Interviewer: The target is an mRNA-degrading endonuclease from the Parcubacteria group.

Its sequence is: MERLKYIPERGDIVYTSFSPTIGREQRGRRPGLVLSAHNYNLRSELAIICPVTSTIRNSLFEVMIETSKVKGVILSDHARSMSWKKRGVKFICKCPSEILQEVSGKLSVLVQGE

The starting minibinder is: SLEGLSYKRQYRILRKLYSTLWNIVAEYMRKKDNSPEAREIYNEAFNRKIKVFYYLIYNQRQIKKLEEAGLEEDDDDQ

The predicted pose of the binder on its target:
């Protein structure tokens, strides 16, 4: 049986390139948290991904993440729609569910708040 | 009520409250306790956490406005 092709799922932490970027956007190859669901990712060939950085600026939108494989902060206000197929993604680990909820909650305040 | 306090003091109090609410939500999610009692505690903590986060953003904005206007609040409420 051949290996199935990996398709990003909500809650996956993946390695991918965030370049090219402009301004205050995070750049380079780094971990990112997938927020969009499997079916959307499969059909659109896109994924909505928040980058992880080791640079801590104490922003309200930073969410700490530490697993055996990833340490840093997830930038919940830096969500990007990205081609996972063209950029290439590599699965690292699952995000703990409480951290995923925290990132999603903070982003939702920006898009539904006021 | 926090309305009589400076924005910096409100922000500090709200940060502590947010941390408490976050710990409740996170503990529930880790334990996966599905009892009705645990569910009610989780729902209230989650809803309050979202509301507190909105006020944190608001207070942070007000603090920055005062700094830019040269009207920084005293920091002696620590």
């Amino acid at each position: 049986m051949e290996r199935l092709k990996y398709i990003p799922e909500r809650g996956d932490i993946v390695y991918t390139s965030f370049s090219p970027t402009i301004g205050r956007e995070q750049r380079g190859r780094r971990p990112g948290l997938v927020l969009s669901a499997h079916n959307y990712n499969l059909r659109s060939e896109l994924a909505i991904i928040c980058p992880v950085t080791s640079t801590i600026r104490n922003s309200l939108f930073e969410v700490m993440i530490e697993t055996s494989k990833v340490k840093g902060v997830i930038l919940s206000d830096h969500a990007r729609s990205m081609s996972w197929k063209k950029r290439g993604v590599k699965f690292i680990c699952k995000c703990p569910s409480e951290i995923l909820q925290e990132v999603s909650g903070k982003l939702s305040v920006l898009v539904q708040g006021e | 009520s926090l309305e009589g306090l400076s924005y910096k003091r409100q922000y500090r109090i709200l940060r502590k409250l947010y941390s408490t609410l976050w710990n409740i939500v996170a503990e529930y999610m880790r334990k996966k306790d599905n009892s009705p009692e645990a569910r009610e505690i989780y729902n209230e903590a989650f809803n309050r956490k979202i509301k507190v986060f909105y006020y944190l953003i608001y207070n942070q904005r007000q603090i920055k406005k005062l700094e830019e206007a040269g009207l920084e609040e005293d920091d002696d409420d620590q």

All structures and binding outcomes here are computed, not measured.

The first variant changes binder Phe53 to Leu and Leu56 to Trp. Both sit in helix 2, where Phe53 rests against target Leu60, Phe61, Lys106 and Val109, and Leu56 against Leu60. What does this do to the strength of the complex?

Designer: It is predicted to weaken it greatly, so the starting design stays. No reliable binding arrangement emerges. Leucine may underfill that largely hydrophobic patch, or tryptophan may crowd its edge; the effects can't be separated.

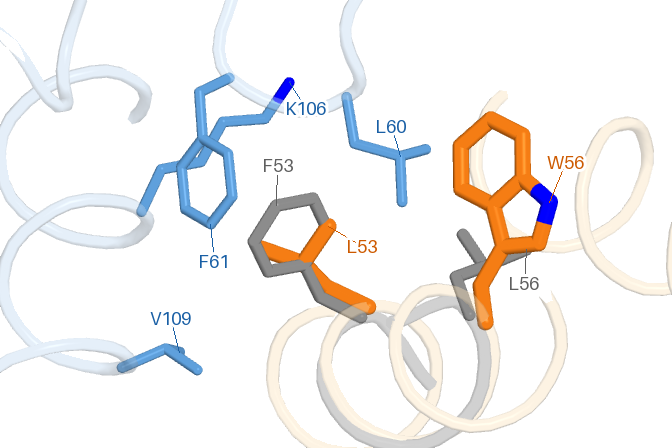
Phe53 to Leu and Leu56 to Trp, laid onto the earlier pose, with old side chains gray, new ones orange, and target Leu60, Phe61, Lys106 and Val109 blue. Each close-up shows one of several predicted models, with close polar atoms joined by dashes; the text counts only contacts that most of the models share.

Interviewer: Binder Arg30, in helix 1, forms a salt bridge with target Glu98. Describe the change in predicted affinity from Arg30 to Asn together with Phe53 to Met on the hydrophobic patch.

Designer: Predicted affinity falls sharply, and the binder's placement becomes uncertain. Asparagine lacks the charge for that bridge, and flexible methionine may be a poor substitute for a flat ring.

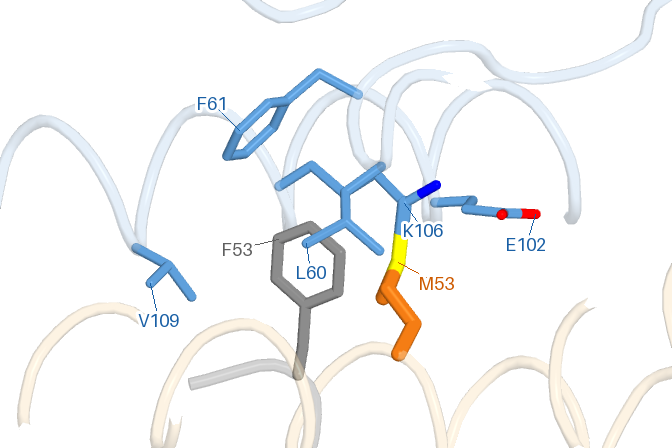
Phe53 to Met, with target Leu60, Phe61, Glu102, Lys106 and Val109.

Interviewer: Binder Lys49, in helix 2, pairs its charge with target Glu102. Could Lys49 to Tyr give a tighter hold?

Designer: No, the predicted hold is far looser, with no trustworthy pose. This change stands alone, so the position matters. The likely cost is the salt bridge, though a bulky ring may also fit badly.

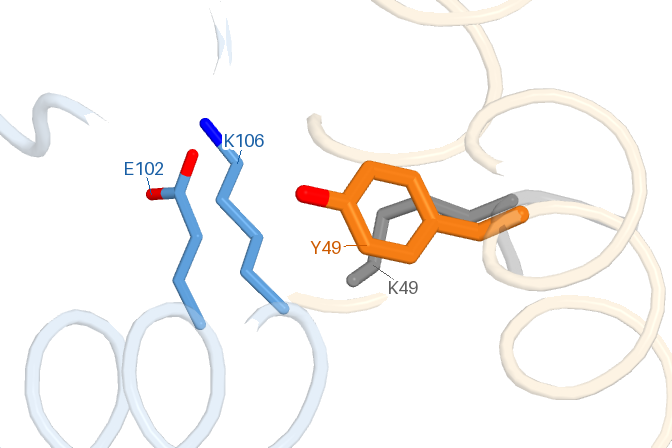
Lys49 to Tyr, with target Glu102 and Lys106.

Interviewer: Next are Arg30 to Leu, at the bridge to target Glu98, and Tyr42 to Val in helix 2, where the tyrosine hydrogen-bonds to target Gln101. Would this variant outcompete the starting design?

Designer: No, it is expected to lose badly, and it finds no convincing place on the target. Neither hydrophobic replacement can make the old polar contact, so either could be responsible.

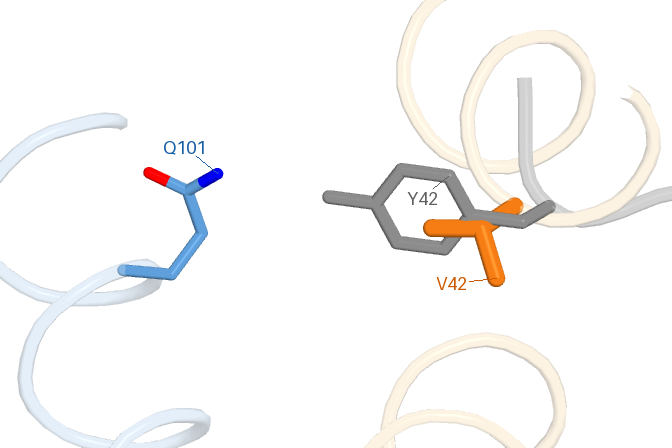
Tyr42 to Val, laid onto the earlier pose beside target Gln101.

Interviewer: Binder Ala26, in helix 1, touches target Glu98, while Asn59, in helix 2, has no consistent partner. True or false: with Ala26 to Arg and Asn59 to Leu, the binder no longer binds as well.

Designer: False; it is predicted to bind better, and both changes carry forward. Arg26 lies against target Glu98, and Leu59 makes no lasting contact. Binder Arg15 gains a hydrogen bond to the backbone of target Asn58. Meanwhile, binder Trp22 loses its hydrogen bond to target Glu102, and binder Ile57 and Gln60 leave target Phe61 and Leu60, respectively. A positive charge near Glu98 may help, or leucine may steady the helix, but neither change is isolated.

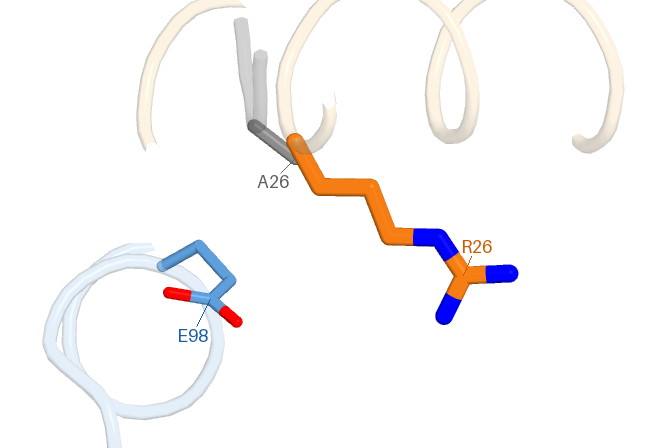
Ala26 to Arg, with target Glu98.

Interviewer: In this design, binder Arg61 in helix 2 makes a salt bridge with target Glu114. What does Arg61 to Ile do to the complex's strength?

Designer: Nothing notable in the prediction, so Arg61 stays. Isoleucine has no stable target contact, while binder Gln60 returns to target Leu60. A bridge to the target's last residue, which is probably mobile, may be worth little.

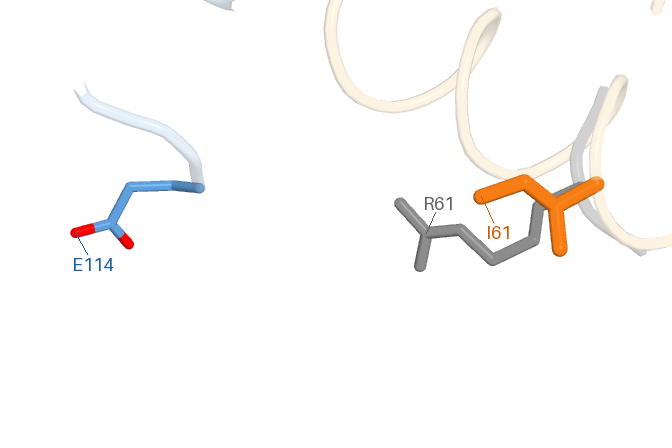
Arg61 to Ile, with target Glu114.

Interviewer: Binder Tyr54, in helix 2, leans on target Val109 and Glu114. How does predicted affinity respond to Tyr54 to Phe, combined with Arg61 to Leu at that same bridge?

Designer: Predicted affinity falls, and neither change is kept. Phe54 retains Val109, but both positions lose Glu114. Since isoleucine at 61 is tolerated, the missing tyrosine hydroxyl is a suspect, though leucine itself or the combined loss could also explain it.

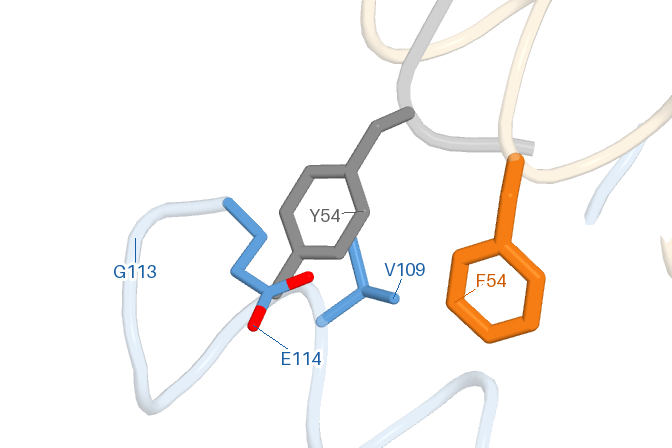
Tyr54 to Phe, with target Val109, Gly113 and Glu114.

Interviewer: Binder Met29, in helix 1, contacts target Glu98 and Gln101, and Lys49 bridges to target Glu102. Could Met29 to Lys with Lys49 to Pro tighten the hold?

Designer: No, the modelled hold is much looser, with no dependable arrangement. Proline removes the charge and probably distorts helix 2, which obscures whatever Lys29 contributes.

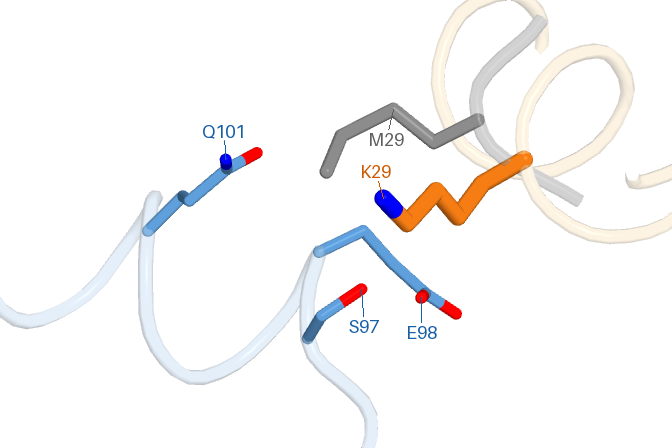
Met29 to Lys, with target Ser97, Glu98 and Gln101.

Interviewer: Binder Trp22, in helix 1, covers target Glu98, Ile99 and Glu102, while Phe53 occupies the patch around target Leu60 and Phe61. Would Trp22 to Tyr plus Phe53 to Tyr outcompete the best design so far?

Designer: No, it is predicted to lose by a wide margin, and its contacts are too uncertain to read. Position 22 loses ring surface, while position 53 may push a hydroxyl into greasy surroundings.

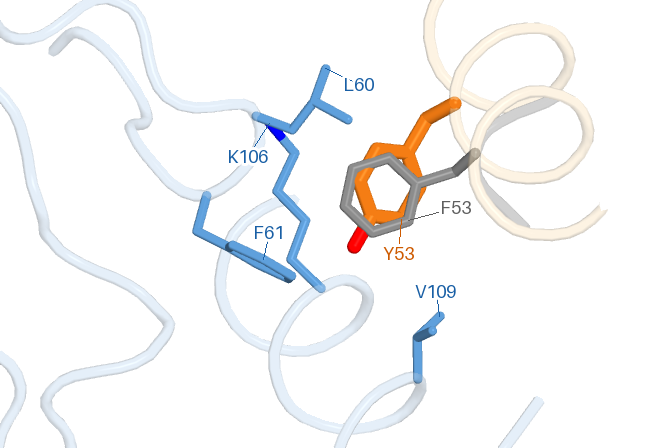
Phe53 to Tyr, with target Leu60, Phe61, Lys106 and Val109.

Interviewer: Take Lys49 to Ile, at the bridge to target Glu102, and Leu56 to Lys, at the contact with target Leu60. True or false: this binds less well than the best design so far.

Designer: True, far less well by prediction, with no settled pose. Putting a hydrophobic group by a glutamate and a charge by a leucine plausibly mismatches both sites.

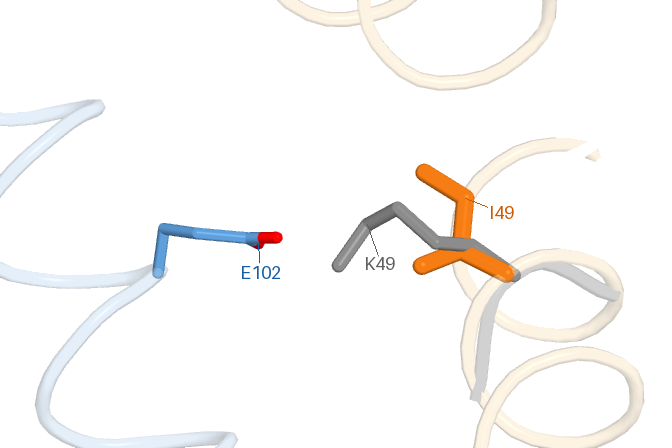
Lys49 to Ile, laid onto the earlier pose beside target Glu102.

Interviewer: Binder Phe46, in helix 2, only grazes target Gln101. What does Phe46 to Tyr do to the strength of the complex?

Designer: It strengthens the modelled complex, and Tyr46 joins the best design so far. The tyrosine lies against target Glu98 and Glu102, hydrogen-bonding to the backbone of Glu98 and to Glu102. Its hydroxyl probably gives an underused ring a polar anchor on this acidic helix.

The binder also shifts. Its Tyr18 gives up a hydrogen bond to target Glu102, hydrogen-bonds to target Lys106 instead of resting on it, and reaches target Leu60. Binder Trp22 gains target Met64, while binder Tyr11 leaves Leu60. Some of the benefit may come from this rearrangement.

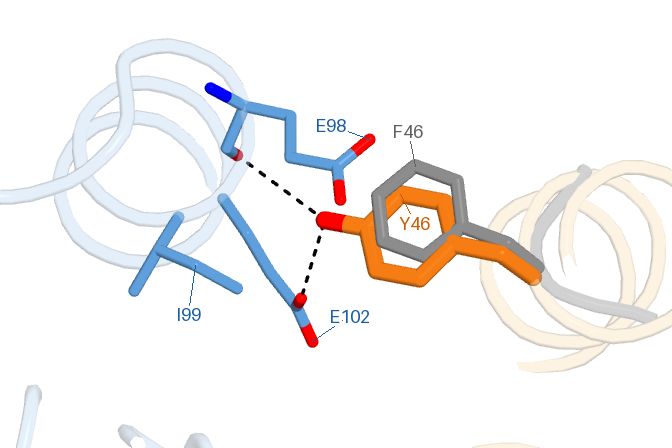
Phe46 to Tyr, with the old binder laid onto the new pose beside target Glu98, Ile99 and Glu102.

Interviewer: Binder Arg26 now rests on target Met64. Describe what Arg26 to Lys does to predicted affinity.

Designer: Predicted affinity holds steady, so Arg26 remains. Lysine also touches Met64, and binder Arg61 regains its bridge to target Glu114. Either long side chain seems able to supply the packing.

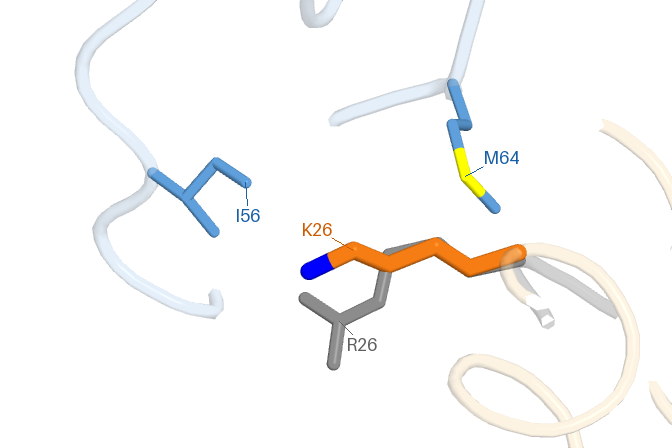
Arg26 to Lys, with target Ile56 and Met64.

Interviewer: Binder Ile57, in helix 2, sits against target Val109. Could Ile57 to Phe give a tighter hold?

Designer: No, the computed hold is looser. Phenylalanine keeps Val109 and also reaches target Glu114, so lost contacts don't explain it. Perhaps the ring fits less comfortably than compact isoleucine.

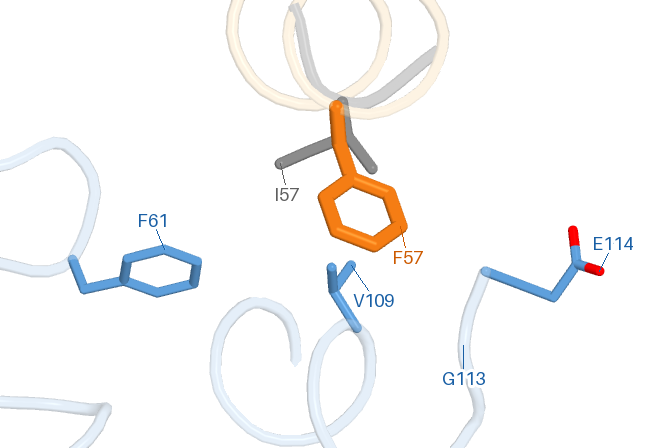
Ile57 to Phe, with target Phe61, Val109, Gly113 and Glu114.

Interviewer: Binder Arg30 now just brushes target Glu66 and Lys71. Binder Lys49 still bridges to target Glu102, but sits near the like charge of target Lys106. Would Arg30 to Leu with Lys49 to Pro outcompete the best design so far?

Designer: No, it is expected to fall far behind, with no credible placement. Any relief from charge repulsion is probably outweighed by losing the bridge and putting proline in a helix. The share due to Leu30 is unknown.

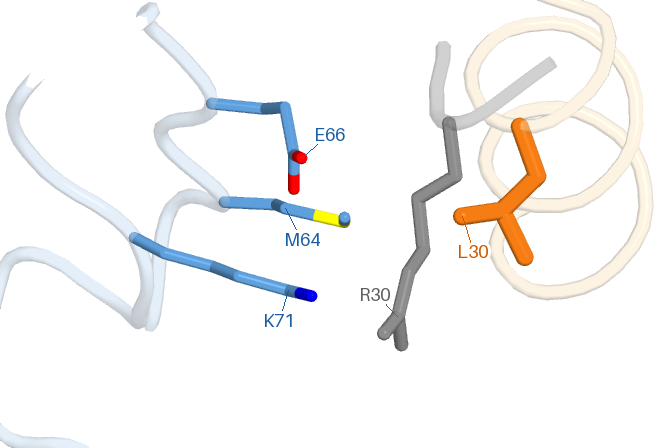
Arg30 to Leu, laid onto the earlier pose beside target Met64, Glu66 and Lys71.

Interviewer: Binder Lys32 lies in a loop with no regular target contact. True or false: with Lys32 to Tyr, the binder no longer binds as well.

Designer: True, predicted binding is much weaker. Tyr32 makes no persistent contact either, yet the pose moves. Binder Tyr18 leaves target Leu60 and Lys106 to rest on and hydrogen-bond with target Glu102. Binder Trp22 loses target Met64, and binder Tyr11 returns to Leu60. This partly undoes the shift that comes with Tyr46, which may be the cost, but the contacts don't show why a loop change triggers it.

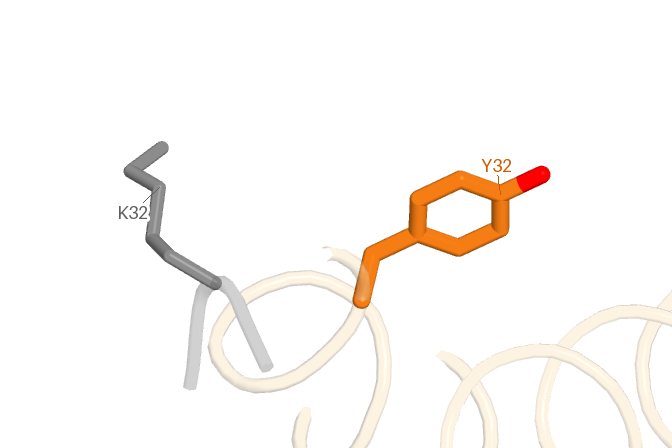
Lys32 to Tyr, with the old binder laid onto the new pose and no target residue near enough to draw.

Interviewer: In the best design so far, Tyr18 in helix 1 touches target Leu60 and hydrogen-bonds to target Lys106. What does Tyr18 to Phe do to the complex?

Designer: It weakens it in the prediction, so Tyr18 stays. The ring still meets Leu60, but the hydrogen bond is gone, which suggests that the hydroxyl does useful work.

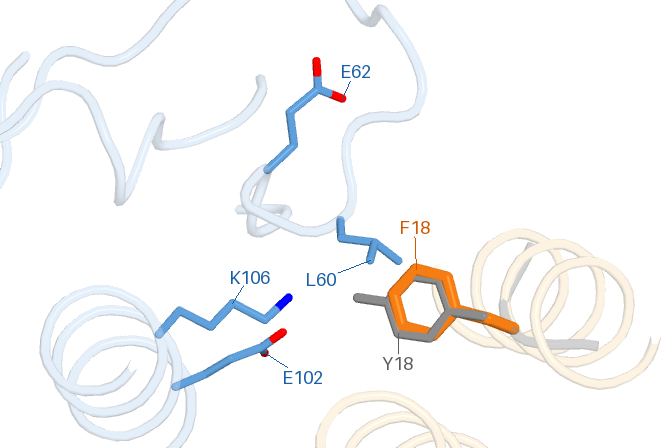
Tyr18 to Phe, with target Leu60, Glu62, Glu102 and Lys106.

Interviewer: Binder Arg30 skims target Glu66 and Lys71, and Tyr46 bonds with and lies against target Glu98 and Glu102. What happens to predicted affinity with Arg30 to Phe and Tyr46 to Arg?

Designer: Predicted affinity falls. Phe30 settles against Glu66 and Lys71. Arg46 keeps the packing and backbone hydrogen bond at Glu98, and meets Glu102 through a salt bridge instead. That may not replace the tyrosine's fit, or Phe30 may suit its charged neighbours poorly.

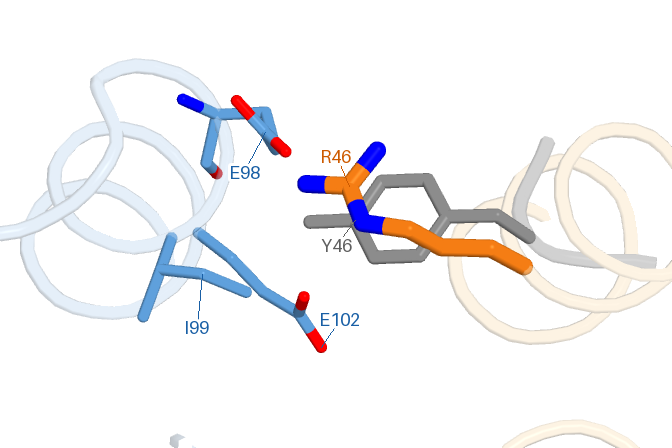
Tyr46 to Arg, with target Glu98, Ile99 and Glu102.

Interviewer: Binder Tyr18 and Phe53 both contact target Leu60 and Lys106, and Phe53 also meets target Phe61. Could Tyr18 to Phe with Phe53 to Tyr tighten the hold?

Designer: No, the predicted hold is far looser, and no clear pose emerges. Tyr18 to Phe alone costs less, so Tyr53 appears to add harm, plausibly by burying a hydroxyl against hydrophobic residues.

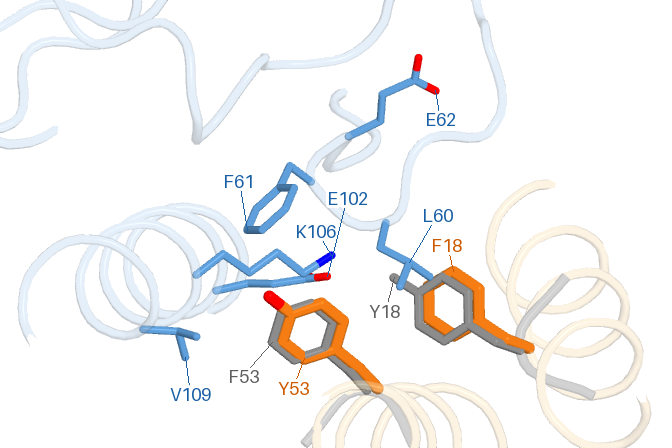
Phe53 to Tyr and Tyr18 to Phe, with target Leu60, Phe61, Glu62, Glu102, Lys106 and Val109.

Interviewer: Which design comes out best overall?

Designer: The one carrying Ala26 to Arg, Asn59 to Leu and Phe46 to Tyr. It is predicted to bind far better than the start, and its interface is modelled with confidence.

Its sequence is: SLEGLSYKRQYRILRKLYSTLWNIVREYMRKKDNSPEAREIYNEAYNRKIKVFYYLIYLQRQIKKLEEAGLEEDDDDQ

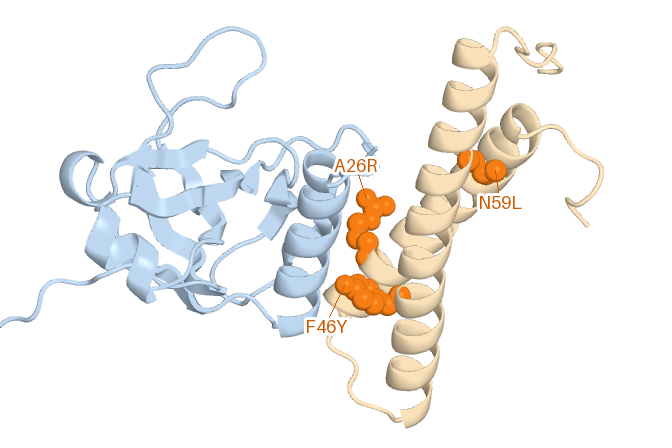
The whole final complex, with the target pale blue, the binder pale orange, and the changed side chains Arg26, Tyr46 and Leu59 as orange spheres.

Interviewer: So what does this target want from a binder?

Designer: The predictions favor hydrophobic packing beside well-placed polar groups. On binder helix 2, they favor phenylalanine at 53 against target Leu60, Phe61 and Lys106, flanked by Leu56 on target Leu60 and by Tyr54 and compact Ile57 on target Val109. Facing the target's acidic helix, they favor tyrosine at 46, bonding to the Glu98 backbone and Glu102, and a positive lysine at 49 for Glu102. Binder Tyr42 adds a hydrogen bond to Glu98.

On helix 1, they favor tyrosine at 18, whose hydroxyl reaches target Lys106. The large ring of binder Trp22 covers target Ile56, Met64 and Val73, and binder Arg15 bonds to the backbone of target Asn58. Arginine and lysine serve about equally at 26, and position 61 can do without its charge.

The predictions argue against replacing binder Lys49, removing the hydroxyl at 18 or 46, or enlarging Ile57 to a ring. Every variant replacing Phe53 also fares much worse, though always alongside another change. Even a position without target contacts needs care, since tyrosine at loop position 32 moves the modelled binder and greatly weakens its predicted hold.